User: The target is a flavin reductase like domain-containing protein: MTKINSAGVELIPFTSLDFRKTLGHFAAGVTTVTMVAKDGSYHGITVSSFTSVSLNPPLVLICIDKTTAAHTILPEAGAFCVNFLHENQVYLSNRFAGRDPERSFNDIPTYTAVTGAPVFAESLGFVDCRVVNSYDGGDHTIFLGEVVQLGVADPVMVDGEELSPLIYYKSKYRFLKPA

The starting nanobody, numbered sequentially along its chain: QVQLVESGGGLVQAGGSLRLSCAASGRTGRFLPMGWFRQAPGKEREIVGAIFPRIRLKYYADSVRGRVTISRDYAQNTVYLQMNSLKPEDTAVYYCAAAFRGSVAGVHKPEQYDYWGQGTQVTVSS

Folding the sequences together gives this model.
């Protein structure tokens, strides 16, 4: 008689902390995802769970925690912009991650492209998206967005020097080394 | 906070060319959508063209399409309007404008622009 345990297979359990620590070794660009709430106000949330999905059609995804205000707002908004942050925008990352008690857009120059979601005029780049589907992801929802407009910063924004993207690695903000 | 100063206007013969400049003051001015408008005597202010940061989006009114080019020099914080093949109907005061809360859909609407220059006269003689 063979028991599953006696077959010599042992699973080593991991914790939520083990999960986050391991995933923290995957460096990710820091983004702020922006959208328009039902009352017309702007909303933003810092997200590192962003990836490209498809070229044709042009698709991206973001993963939004089900406990956040953004999770409530985004389905009705039907659109979002992903803003790629740079080294001088740690303050925006903190603001929209909930570390700054003000979540204000008042000091942020913005414009809208196609969807009405605000684009940070000073970021490295952006993708302006319509939500085309969403999927249950456990404690997050995966939002699939079709890119309807995009753009990137010119290299001469700071006296010809290229700003480093803002990176999240091992639970800390990081910058790229000069080449 | 943002100040805009136009220059480069003047008298030119029909078929000639002019390059208008709009110098913007302040750090914020480098990142704003910017447009050129014109107003002929007895007419309403109308869009000529606009440029958006990041997306390299340029807009041109149909009346000038193919004859004008808008560009931005971020190092000098200046936007240029190159006008070629000028016609007498291009005679107007030309204004640059910038928007703190711009939109691509509203690029042609003067009310979306928060900062305006004082204008520069362009006169095209036949």
């Amino acid at each position: 008689m063979t028991k599953i345990n006696s077959a010599g297979v042992e699973l080593i359990p991991f914790t939520s902390l083990d999960f986050r620590k391991t995933l923290g070794h995957f460096a990710a660009g820091v983004t702020t995802v922006t959208m328009v709430a039902k009352d017309g106000s702007y909303h933003g949330i810092t997200v590192s769970s962003f990836t490209s999905v498809s070229l044709n059609p042009p698709l991206v995804l973001i993963c939004i925690d089900k406990t956040t205000a953004a999770h409530t707002i985004l389905p009705e908004a039907g659109a979002f912009c992903v803003n790629f942050l740079h080294e001088n925008q740690v303050y925006l990352s903190n603001r929209f991650a909930g570390r700054d008690p003000e979540r204000s857009f008042n000091d942020i120059p913005t414009y809208t492209a196609v969807t009405g979601a605000p684009v940070f005029a000073e970021s490295l780049g952006f993708v302006d998206c319509r939500v085309v589907n969403s999927y249950d992801g456990g404690d997050h929802t995966i939002f699939l967005g079709e890119v309807v407009q995009l753009g990137v910063a010119d290299p001469v924004m700071v006296d010809g020097e290229e700003l480093s993207p803002l990176i999240y690695y091992k639970s800390k903000y990081r910058f790229l080394k000069p080449a | 906070q943002v100040q805009l100063v136009e220059s480069g206007g003047g008298l030119v013969q029909a078929g000639g060319s002019l390059r208008l400049s709009c110098a913007a003051s302040g750090r914020t001015g480098r990142f704003l959508p910017m447009g050129w408008f014109r107003q002929a005597p007895g007419k309403e202010r109308e869009i000529v063209g606009a440029i958006f940061p990041r997306i390299r989006l340029k807009y041109y009114a149909d009346s000038v399409r193919g004859r004008v080019t808008i560009s931005r020099d971020y190092a000098q914080n200046t936007v240029y309007l190159q006008m070629n093949s000028l016609k007498p109907e291009d005679t107007a005061v030309y204004y640059c404008a910038a928007a703190f809360r711009g939109s691509v859909a509203g690029v042609h609407k003067p009310e979306q622009y928060d900062y305006w220059g004082q204008g520069t006269q362009v006169t095209v003689s036949s």

Reply: All structures and binding outcomes here are a model's predictions, not measurements.

User: What happens in the first round, with serine in place of the nanobody's Arg101?

Reply: Predicted affinity falls. In CDR3, Arg101 hydrogen-bonds to the target's Thr110 and the backbone of Phe105 and Ile108. Serine is probably too short to bridge them, and the model cannot place the variant confidently.

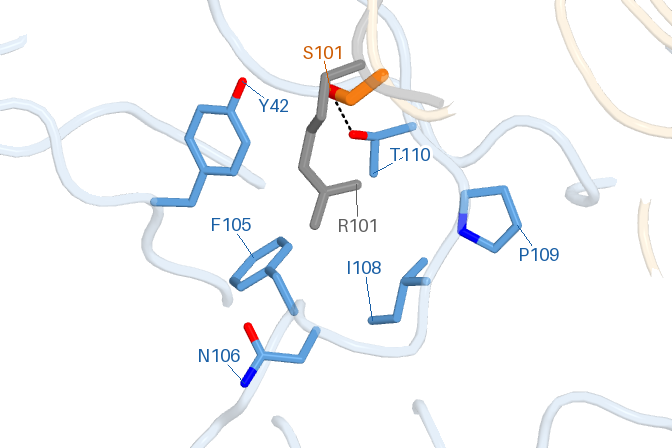
Serine (orange) in place of Arg101 (gray), with target residues including Phe105, Ile108 and Thr110 in blue. Only one of the repeated predictions is pictured each time, with dashes for its possible hydrogen bonds; some don't hold up in repeat predictions, and the text doesn't count them.

User: And threonine in place of Arg56, in CDR2?

Reply: It underperforms in silico. Arg56 has no steady target contact and the variant's placement is uncertain, so contacts do not explain the loss.

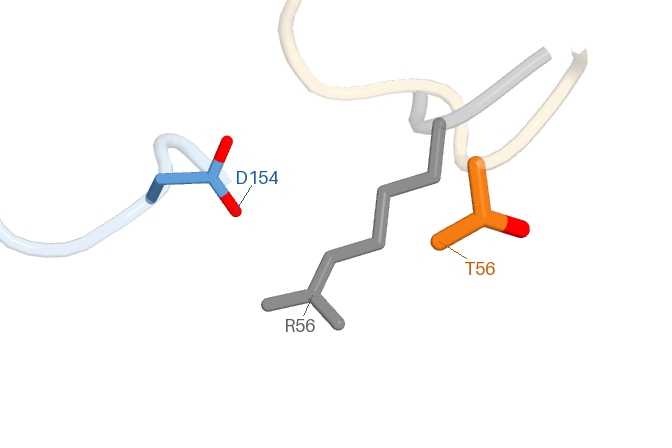
Threonine in place of Arg56, with the target's Asp154.

User: What about leucine in place of Phe31 plus glycine in place of Leu32?

Reply: The pair is predicted to bind worse. In CDR1, Phe31 rests against the target's Ala121 and Glu122, and Leu32 against Pro109. No reliable complex emerges afterwards. Lost hydrophobic surface may matter, but neither mutation can be singled out.

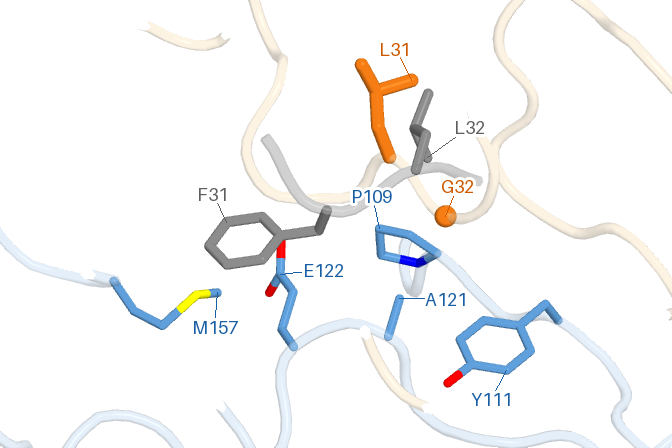
Leucine and glycine in place of Phe31 and Leu32, overlaid on the earlier pose, with the target's Pro109, Ala121 and Glu122.

User: Tyrosine in place of Phe100?

Reply: By the model, that is less likely to bind. This CDR3 phenylalanine lies along the target's loop from Asp107 to Pro109. The added hydroxyl may fit poorly there, though the variant has no dependable pose to inspect.

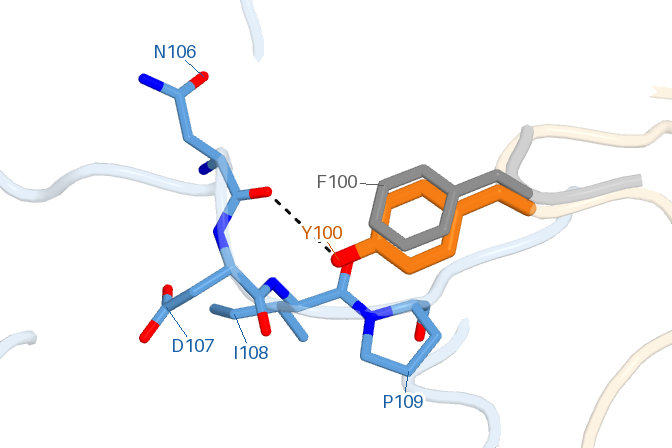
Tyrosine in place of Phe100, with target residues Asn106 to Pro109.

User: How about glutamate in place of Arg30 with isoleucine in place of Leu32?

Reply: Together they underperform in silico. Arg30 has no steady partner, while Leu32 touches the target's Pro109. The new binding arrangement is unclear, and either the charge reversal or the altered branching could be responsible.

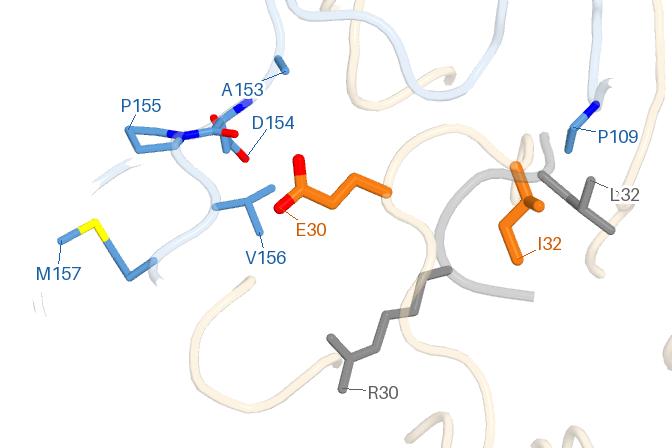
Glutamate and isoleucine in place of Arg30 and Leu32, with the target's Pro109 and Ala153 to Met157.

User: Tyrosine in place of Phe100, now with glutamine in place of Arg101?

Reply: Predicted affinity drops. Both original residues grip the same target loop, and the model finds no convincing fit without them. Tyrosine is unfavorable alone, so glutamine's share is unknown.

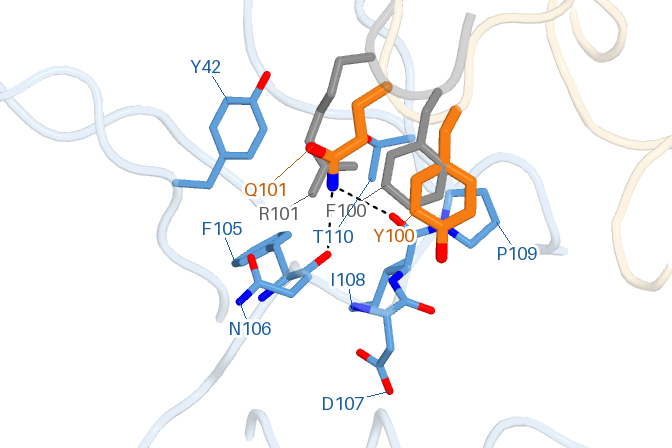
Tyrosine and glutamine in place of Phe100 and Arg101, with target residues Phe105 to Thr110.

User: Arginine in place of Pro33?

Reply: It is predicted to bind worse. Pro33, in CDR1, sits against the target's Tyr111. A long, charged chain may not substitute for that compact ring, and the variant cannot be positioned reliably.

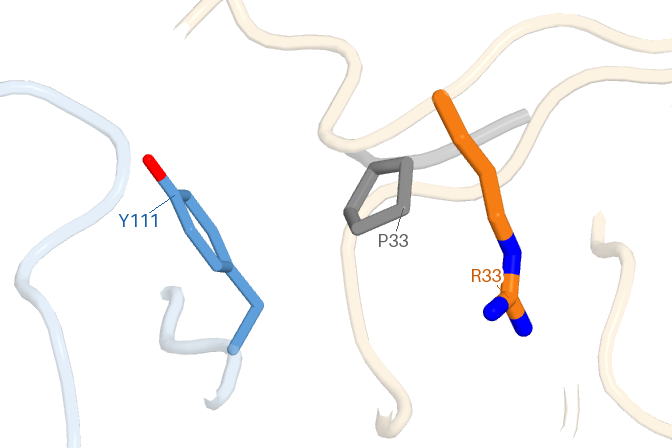
Arginine in place of Pro33, with the target's Tyr111.

User: Alanine in place of Gly29?

Reply: Predicted affinity rises sharply, making this the working design. Neither residue at this CDR1 position steadily touches the target. Elsewhere, the nanobody's Arg54 gains hydrogen bonds to the target's Tyr111, Ser123 and Phe120 backbone, losing one to the Glu122 backbone. Alanine may act indirectly by restricting a flexible loop.

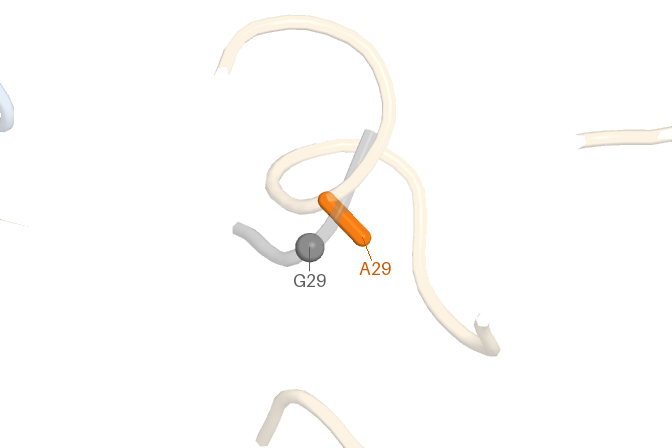
Alanine in place of Gly29, with no target residue near enough to draw.

User: What does serine in place of Arg54 do?

Reply: It outperforms the working design in silico and is carried forward. This CDR2 position gives up arginine's hydrogen bonds and much of its packing, but still touches the target's Phe126 and gains a backbone-to-backbone hydrogen bond with Val152. Removing the long, charged side chain may let the two backbones meet.

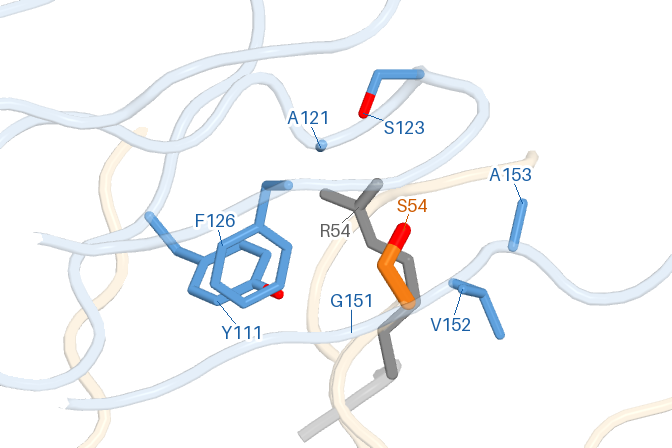
Serine in place of Arg54, with the target's Tyr111, Ser123, Phe126 and Val152.

User: And a round with leucine in place of Ser54 and aspartate in place of Ser103?

Reply: The pair is predicted to bind better, and both mutations join the working design. Leucine keeps the backbone bond and extends packing from the target's Phe126 to Gly151, Val152 and Ala153, a largely nonpolar patch. In CDR3, aspartate hydrogen-bonds to the target's Thr112, which serine only grazes. Either change, or both, could supply the gain.

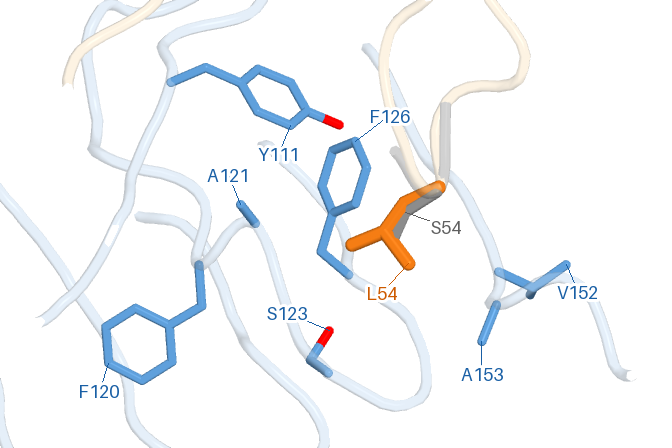
Leucine in place of Ser54, with the target's Phe126, Val152 and Ala153.

User: Glutamine in place of Phe100?

Reply: Binding becomes far less likely, by the model. Phenylalanine covers the target's Asn106 to Pro109 and pairs backbones with Thr110, whereas glutamine merely brushes Thr110. The nanobody's Leu32 also loses its contact with Pro109, and Gly102 its bond to Thr110. The nonpolar ring seems to anchor this region.

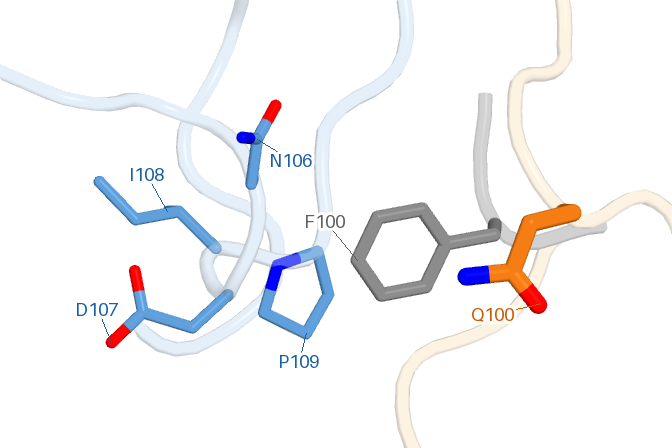
Glutamine in place of Phe100, with target residues Asn106 to Pro109.

User: Arginine in place of Phe31?

Reply: That underperforms in silico. Arginine keeps contact with the target's Glu122 and adds Val156, but forms no salt bridge. Meanwhile the nanobody's Arg101 loses its hydrogen bond to the target's Thr110, which may contribute.

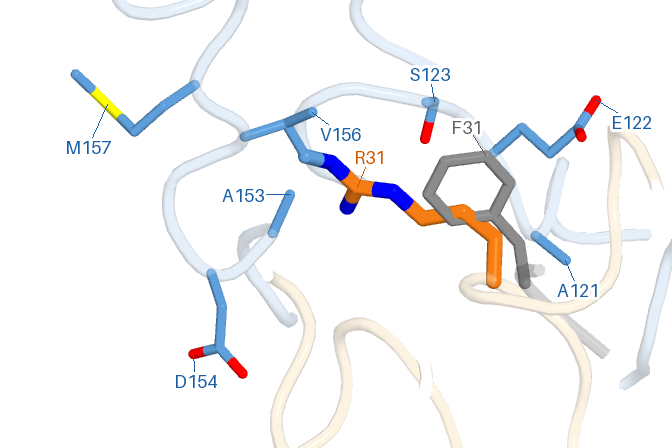
Arginine in place of Phe31, with the target's Glu122 and Val156.

User: What about aspartate in place of Leu32?

Reply: Predicted affinity falls steeply. Leucine offers a hydrophobic surface to the target's Pro109, where a carboxylate would probably be costly to bury. The model settles on no trustworthy pose.

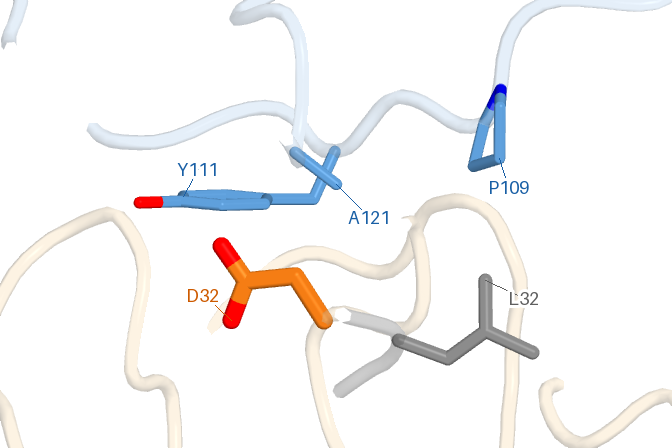
Aspartate in place of Leu32, overlaid on the earlier pose, with the target's Pro109, Tyr111 and Ala121.

User: Leucine in place of Pro33?

Reply: It is predicted to bind far worse. Proline's fit against the target's Tyr111 gives way to an uncertain complex. Since both arginine and leucine fare poorly, proline's shape or backbone constraint probably matters more than hydrophobicity alone.

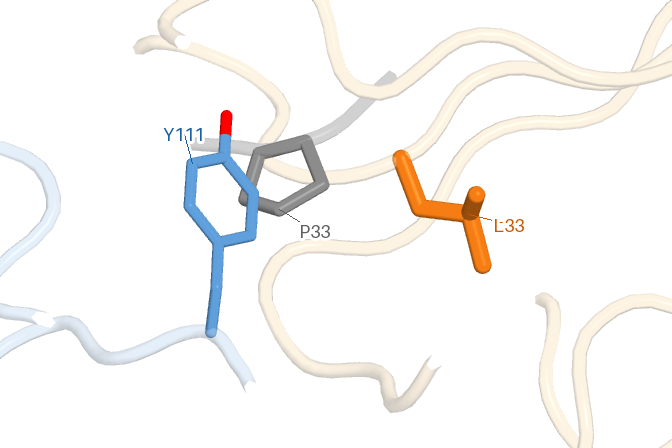
Leucine in place of Pro33, with the target's Tyr111.

User: How does valine in place of Ile55 fare?

Reply: By the model, it is less likely to bind. Valine retains this CDR2 position's contacts with the target's Tyr111, Phe126 and Gln149, and its backbone gains a hydrogen bond to Tyr111. Among other shifts, the nanobody's Leu54 loses contact with the target's Gly151, and Val104 with Tyr111. The shorter chain may fit less snugly, but the contacts are inconclusive.

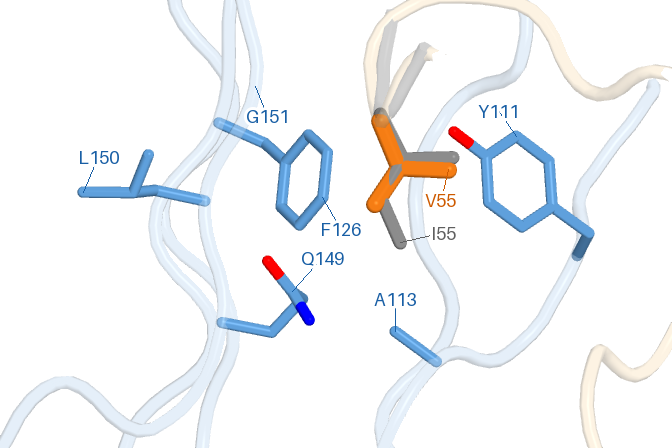
Valine in place of Ile55, with the target's Tyr111, Phe126 and Gln149.

User: Serine in place of Gly102?

Reply: Predicted affinity is essentially unchanged, and the working design keeps glycine. Both residues pair backbones with the target's Thr110 and Thr112, so this CDR3 position apparently tolerates a small side chain.

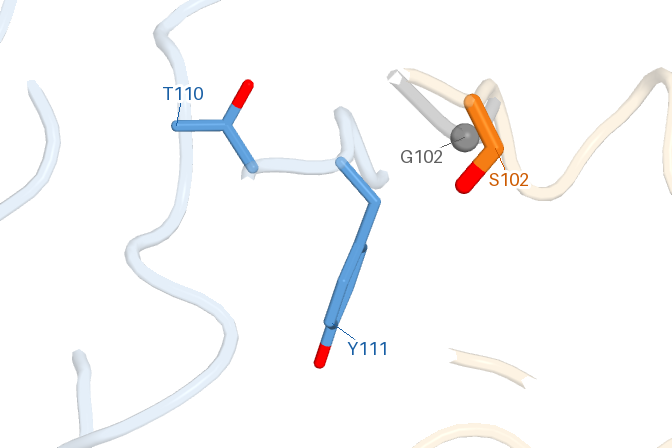
Serine in place of Gly102, with the target's Thr110 and Tyr111.

User: Glycine in place of Arg101?

Reply: It underperforms by a wide margin in silico. The hydrogen bonds to the target's Phe105, Ile108 and Thr110 vanish, leaving a glancing contact with Thr110, and neighboring Gly102 loses its bond to that threonine. As with serine, the likely problem is losing arginine's reach and hydrogen-bond donors.

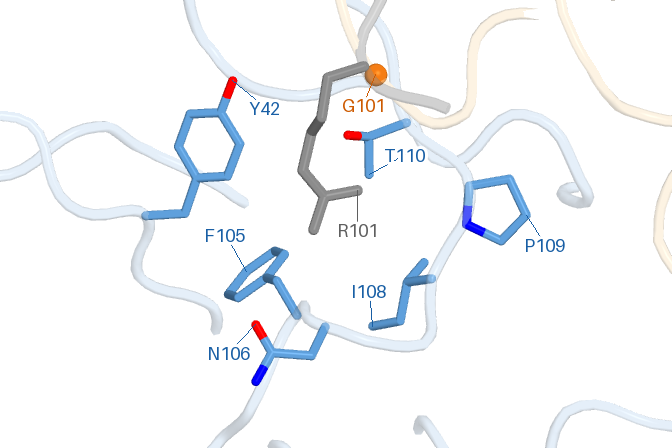
Glycine in place of Arg101, with the target's Phe105, Ile108 and Thr110.

User: Which design comes out best overall?

Reply: It has alanine in place of Gly29, leucine in place of Arg54 and aspartate in place of Ser103, and is predicted to bind far better than the start, with a confidently modelled interface: QVQLVESGGGLVQAGGSLRLSCAASGRTARFLPMGWFRQAPGKEREIVGAIFPLIRLKYYADSVRGRVTISRDYAQNTVYLQMNSLKPEDTAVYYCAAAFRGDVAGVHKPEQYDYWGQGTQVTVSS

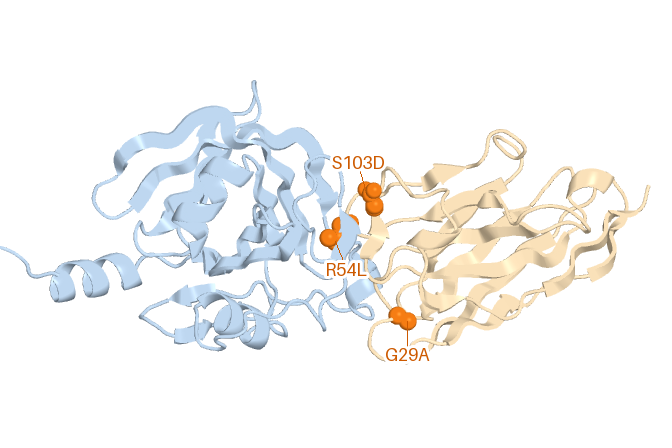
The final complex, target pale blue and nanobody pale orange, with side chains that differ from the start as orange spheres.

User: What does this target want from a binder?

Reply: The predictions favor a CDR3 backbone paired with the target's strand at Thr110 and Thr112, with the nanobody's Phe100 ring and long Arg101 side chain holding the adjoining loop. Binder position 102 accepts glycine or serine, and Asp103 adds a hydrogen bond, though its separate benefit is unknown.

In CDR1, they favor alanine at 29, aromatic Phe31, hydrophobic Leu32 against the target's Pro109, and Pro33 against its Tyr111. In CDR2, they favor keeping Ile55 and Arg56, the latter forming a salt bridge with the target's Asp154 in the final complex. Position 54 suits an uncharged residue such as leucine, its backbone bonded to the target's Val152.

They argue most strongly against glutamine at binder position 100, glycine at 101, aspartate at 32 and leucine at 33. Even conservative swaps, tyrosine at 100 or valine at 55, lower predicted affinity.